Side-chain changes in a minibinder against a Klebsiella BapA/Bap/LapF family protein

The starting design was a 93-residue minibinder that sat against its target with one helix and one strand. The target was a BapA/Bap/LapF family prefix-like domain-containing protein from Klebsiella, possibly a single domain of it. All structures and binding outcomes here are computed predictions, with no experiment behind them.

Target sequence: MKNINITAKDTGVKYTIDGNQVNLNTQSVVVLHIKREDISSFSRQGNDLVLKINDGSTLTLKNFFVNDASGHHSDLVLQDDDSGAR

Starting binder sequence: MSLEELLRKSEEAKKYFEENKEKFGVKFEVYIYDEGEGPLIVVNVKEDLSFKEMLKLMDRMWAIAKEIIGKDNEEDKHKVDKINIVIYPASNQ

This is the structural model for those sequences.
């Protein structure tokens, strides 16, 4: 998957990753530029969020569910705005 | 933990989800699928949920499964990664 945007919640640092595995070292906001309909399933494995995509690929967000001191984990946002294919 | 005990804990979690559907505020069906790699709790959502709502449902169900696994021994809670929960969003079918 391309153009995964990540913002660390504690620092505001932003970065972009292309790939099928994202290692989150702090609570983050993760933005994916895919449609909700592109996702065939959501699974949790321990602290990791696993998304299966309709094309057969898998995206793993490692440590997504690790809580901060206030009991909050990372957030996932889908933005269907990247494509211009409407 | 043995595969048999893991299946029993997964079935206990499934039963809790079935008996307490109204507490989740979401329409779903749940069953266990065992392919030999371990039990899989399958949740079929029967209404349109936002992605955030889907994740909140998953988090709540996983927390309950973790409590069930650690019920007899608190150290067993780190073994919750042996229970998989998958949620299928509502479809147009």

The binder's third strand ran alongside the target strand spanning S40 to Q45, with backbone hydrogen bonds from binder I85 to target R44 and from binder I87 to target F42. Its second helix laid F51, M54, L55 and M58 over a hydrophobic target patch that included F42, L49, F64, F65, L76 and L78. Further along that helix, D59 and W62 met target R44. Each new design was made from the best one so far, called the reference, and compared with it.

The first design carried W62Y and was predicted to bind worse. In the second helix, W62 had rested against target R44, whereas the tyrosine variant could not be placed reliably on the target. Tryptophan's broad ring system suits an arginine side chain, and the smaller phenol may have covered it less well.

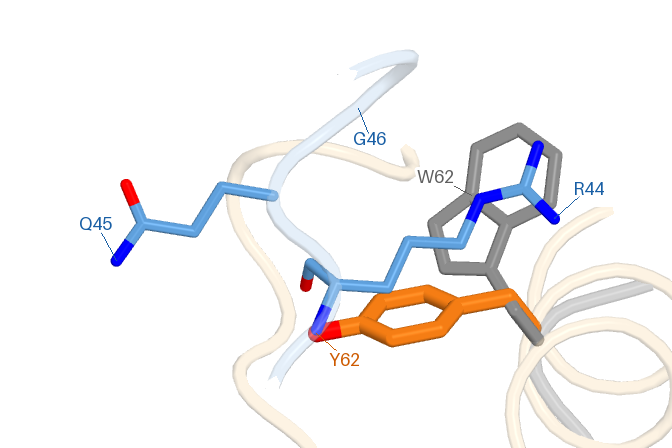
W62Y overlaid on the reference pose near target R44, Q45 and G46, with the old side chain gray, the new one orange and target residues blue. In every panel, a dashed line is a polar contact in that particular model; the description keeps to bonds found in a majority of the models.

The next design combined D81E, I87H and Y88L, and the modelled interface deteriorated. Binder D81 had grazed target G46, I87 had paired with the F42 backbone, and Y88 had lain over S40 and S41. No dependable binding arrangement emerged. A polar histidine beside F42 or the loss of the tyrosine ring could have disturbed the strand pairing, but the three mutations were not separated.

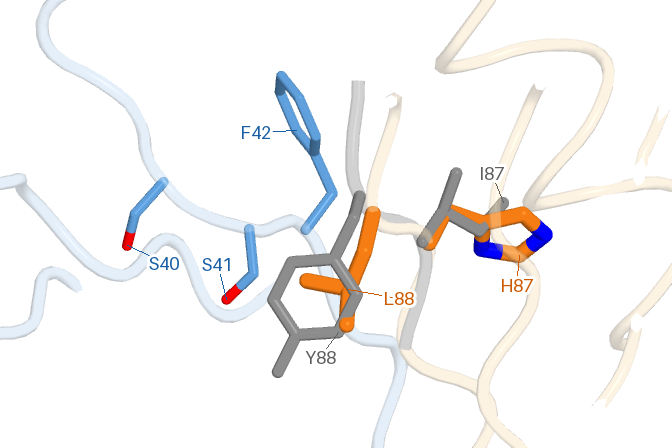
Y88L and I87H overlaid on the reference pose, with target S40, S41 and F42.

D59R was computed to be unfavorable. The aspartate, on the second helix, had formed a salt bridge with target R44, and with arginine in its place the binder's position became uncertain. A long, positively charged side chain facing another arginine was a plausible cause.

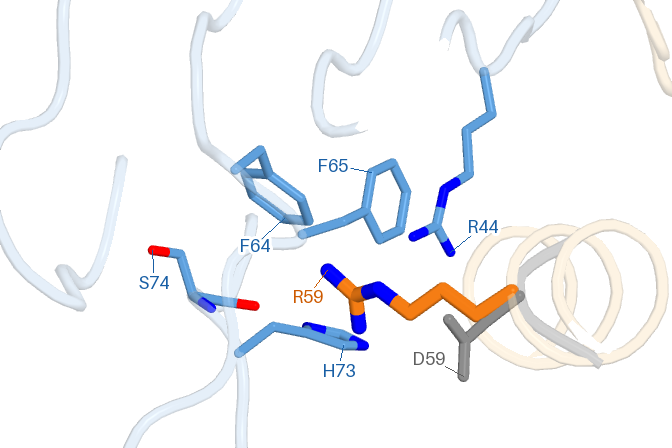
D59R overlaid on the reference pose, with target R44, F64, F65, H73 and S74.

With L55Y, the binder was predicted to bind more weakly. L55 had nestled among target L49, F64 and L76, and the variant yielded no trustworthy complex. Tyrosine was probably too bulky for that space, and its hydroxyl would have been hard to satisfy in nonpolar surroundings.

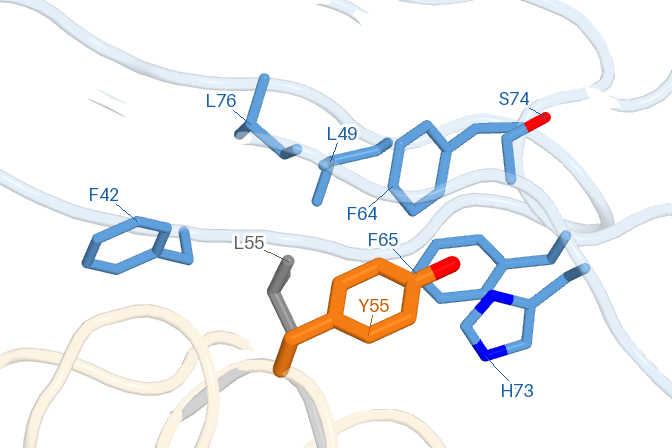
L55Y overlaid on the reference pose, with target F42, L49, F64, F65, H73 and L76.

At the same position, L55D was predicted to bind worse. Leucine's hydrophobic contacts again gave way to an unresolved placement. Aspartate branches like leucine but is shorter and charged, and removing a carboxylate from water to bury it among leucines and phenylalanines is costly.

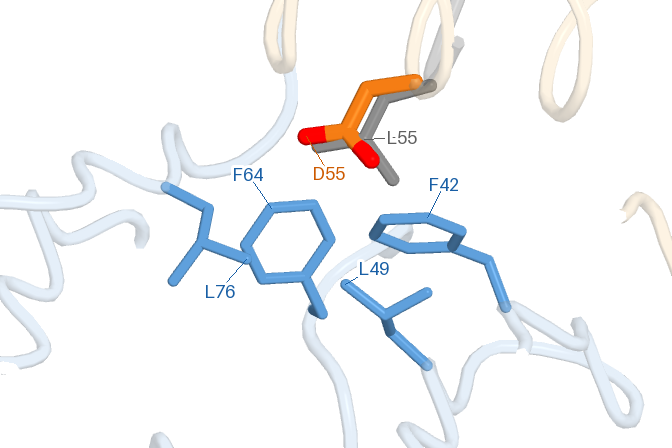
L55D overlaid on the reference pose, with target F42, L49, F64 and L76.

F51V, W62V and V86I together left predicted binding about the same, although the binder docked differently. F51 had touched target I39, F42 and L78, while V51 only brushed V29. V62 kept no regular contact in place of tryptophan's with R44, and position 86 went from lying against S43 to skimming L76. The rearrangement obscured each mutation's effect, and the starting design remained the reference.

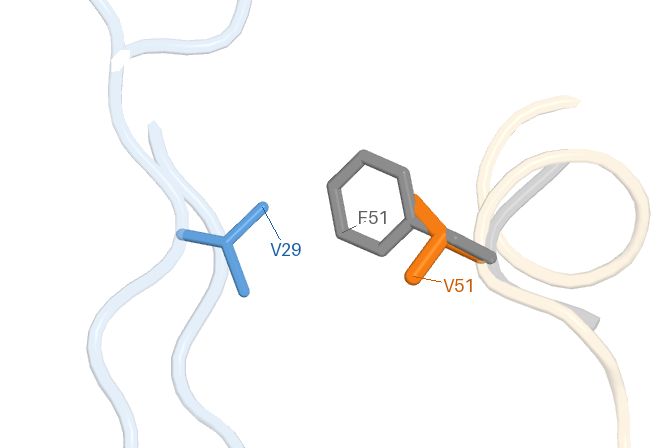
F51V near target V29, with the old binder superposed on the new pose.

The modelled interface deteriorated with M58S. From the second helix, methionine had reached target F42, S43, R44 and F65, linking the paired strand to the hydrophobic patch. The serine variant had no well-defined place on the target, likely because so short and polar a side chain left that space empty.

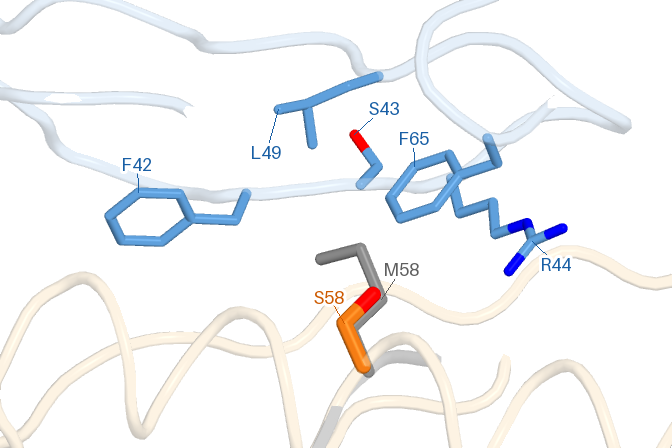
M58S overlaid on the reference pose, with target F42, S43, R44, L49 and F65.

M54W was predicted to bind more weakly. M54, a helical turn before M58, had leaned on target F42, and the model gave no credible arrangement with tryptophan there. A rigid double ring may not have fitted where flexible methionine could adapt.

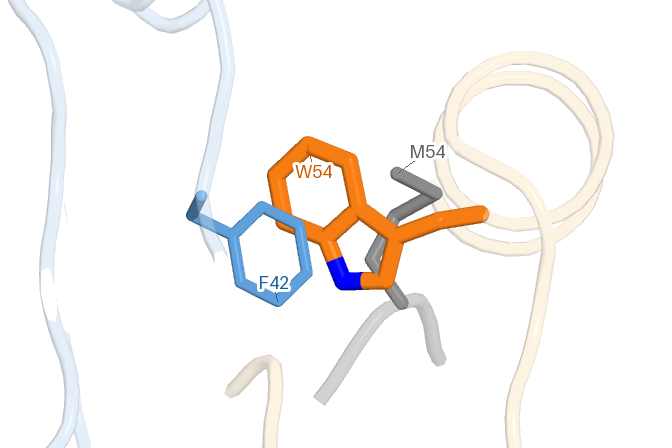
M54W beside target F42.

I83M, in the loop before the binder's third strand, was computed to be unfavorable. Isoleucine had made only glancing contact with target R44, yet the variant's docking was uncertain. So small a contact did not explain the result, and I83 may instead have supported the binder's own structure.

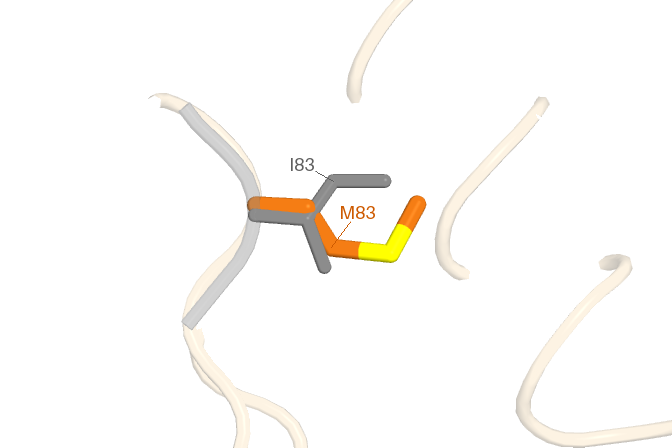
I83M overlaid on the reference pose, with no target residue near enough to be drawn.

The design with V86I, I87M and N92S was predicted to bind far more tightly and became the reference. On the third strand, I86 reached target S41 as well as S43, and M87 kept the backbone hydrogen bond to F42 while also nestling against that residue. In the following loop, where N92 had made no lasting contact, S92 settled against target S40 and hydrogen-bonded to its backbone.

Elsewhere, binder D59 traded its salt bridge with R44 for a hydrogen bond and close contact with target H73, N84 met target Q45, and P89 left F42. Fuller coverage of the target strand probably helped, though no single mutation could be credited.

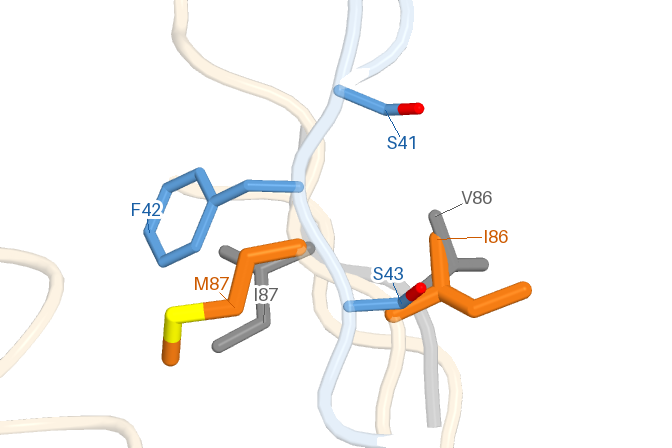
V86I and I87M with target S41, F42 and S43.

K79L, in the binder's third helix, was predicted to bind better and was carried forward. Neither lysine nor leucine touched the target consistently, so the contacts offered no explanation. Leucine might have steadied the binder near the start of its pairing strand.

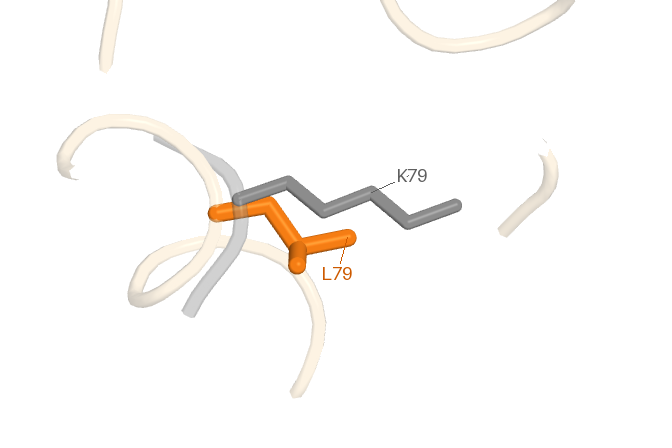
K79L, with no target residue near enough to be drawn.

L55V was predicted to bind far worse. In this reference, L55 touched target F42, F64 and F65, but valine reached only F65. Binder D59 left H73 and returned to R44, and D81 lost contact with target G46. Valine is shorter than leucine and less comfortable in a helix, which suggested that this site needed leucine's reach and shape as well as its hydrophobicity.

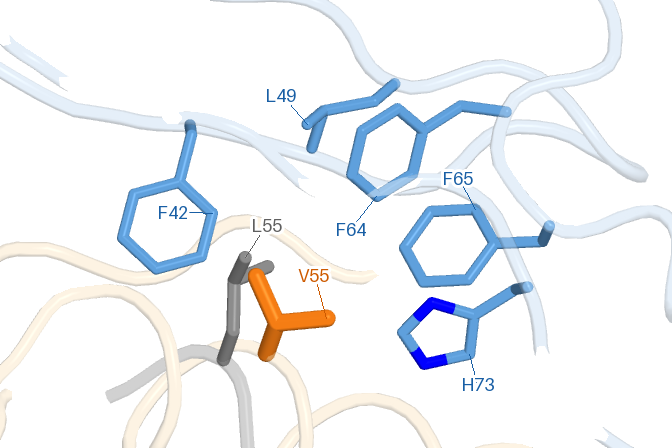
L55V with target F42, L49, F64, F65 and H73.

With I85V, the modelled interface deteriorated sharply. The backbone hydrogen bond from this strand position to target R44 survived, but binder F51 lost contact with target L51, and D59 again swapped H73 for R44. The effect therefore looked indirect: removing one methyl group may have altered how the binder's helix sat against its own strand.

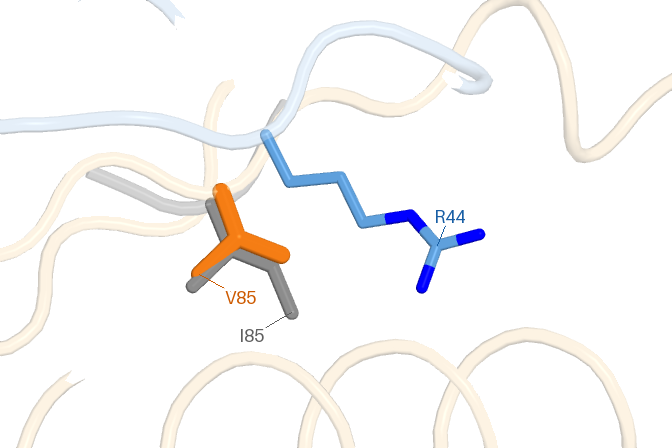
I85V with target R44.

The combination of L49Q, W62E and Y88S was computed to be strongly unfavorable, and the binder shifted to another pose. The backbone hydrogen bond from binder loop residue L49 to target R36 vanished. W62 had covered target R44 and G46, whereas E62 lay against H73, close to the like charge of D75. Y88 had rested on S41, while S88 only grazed R36 and L78. Losing both aromatic side chains and adding repulsion could each have contributed.

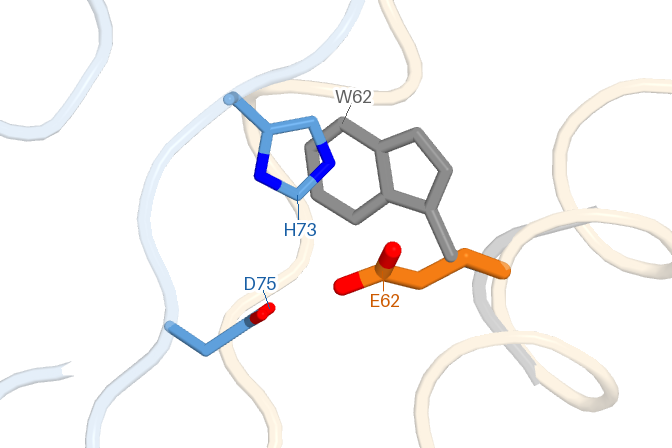
W62E near target H73 and D75, with the old binder superposed on the new pose.

F51V on its own was predicted to bind more tightly, and this design became the reference. The phenylalanine had touched target I39, F42, L51, L76 and L78, and valine retained F42, L76 and L78. Binder L55 gained target L49 and gave up F65, which M58 picked up, while P89 gained S40 and the M87 side chain eased away from F42.

The smaller side chain may have let the helix settle more comfortably. F51V had earlier been part of a neutral design, but there it came with W62V and V86I, on a different reference and in a different pose.

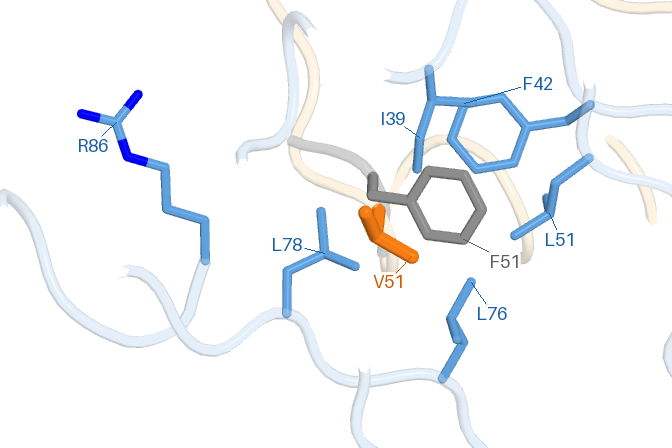
F51V with target I39, F42, L51, L76, L78 and R86.

L55I, W62D and N84V together were predicted to bind far more weakly, with the binder repositioned. I55 lay against target V29 instead of L49 and F64, D62 had no persistent partner where tryptophan had met R44 and G46, and V84 touched F64 and F65 instead of Q45. The loss agreed with earlier results at positions 55 and 62, but could not be assigned to one mutation.

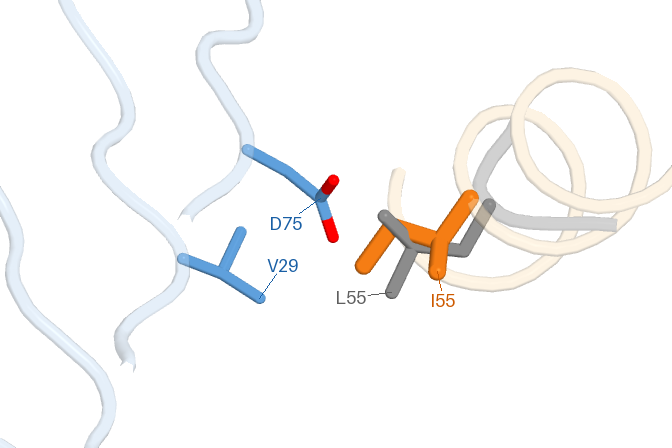
L55I near target V29 and D75, with the old binder superposed on the new pose.

The best design overall carried F51V, K79L, V86I, I87M and N92S. It was predicted to bind far better than the start, with a confidently modelled interface.

Final binder sequence: MSLEELLRKSEEAKKYFEENKEKFGVKFEVYIYDEGEGPLIVVNVKEDLSVKEMLKLMDRMWAIAKEIIGKDNEEDKHLVDKINIIMYPASSQ

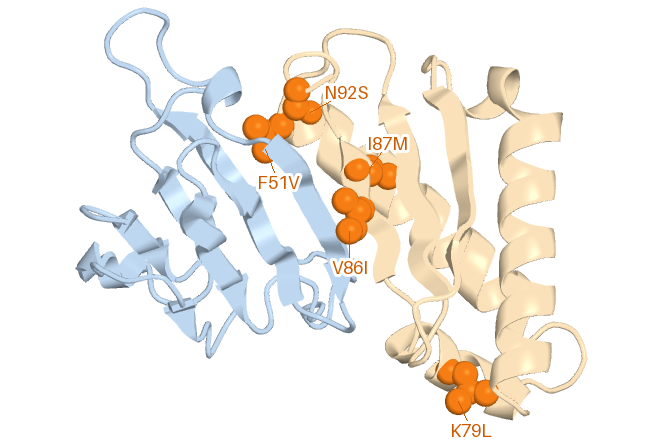
The whole final complex, with the target pale blue, the binder pale orange and side chains that differ from the start as orange spheres.

The predictions favored a binder that paired with the target's S40 to Q45 strand while covering the hydrophobic patch around F42. Binder positions 85 and 87 supplied the backbone hydrogen bonds, and position 85 preferred isoleucine to valine even though both made the bond. I86, M87 and S92 were favored as a group, with Y88 retained over target S41. On the helix, the patch was best served by medium-sized nonpolar side chains: valine at 51, methionine at 54 and 58, and leucine at 55.

Around the patch, the models favored tryptophan at binder position 62 against target R44, and aspartate at 59, which met target H73 in the better designs. Its salt bridge with R44 was no sign of improvement, having reappeared in two designs predicted to be much weaker. The final design also held target R36 through a salt bridge from binder D48 and a backbone hydrogen bond from binder L49. Positions with little or no contact mattered too, with leucine preferred at 79 and isoleucine at 83. The predictions argued against large aromatics at 54 or 55, a charged or shortened side chain at 55, a small polar one at 58, a positive charge at 59, and replacing W62, since no design that did so improved.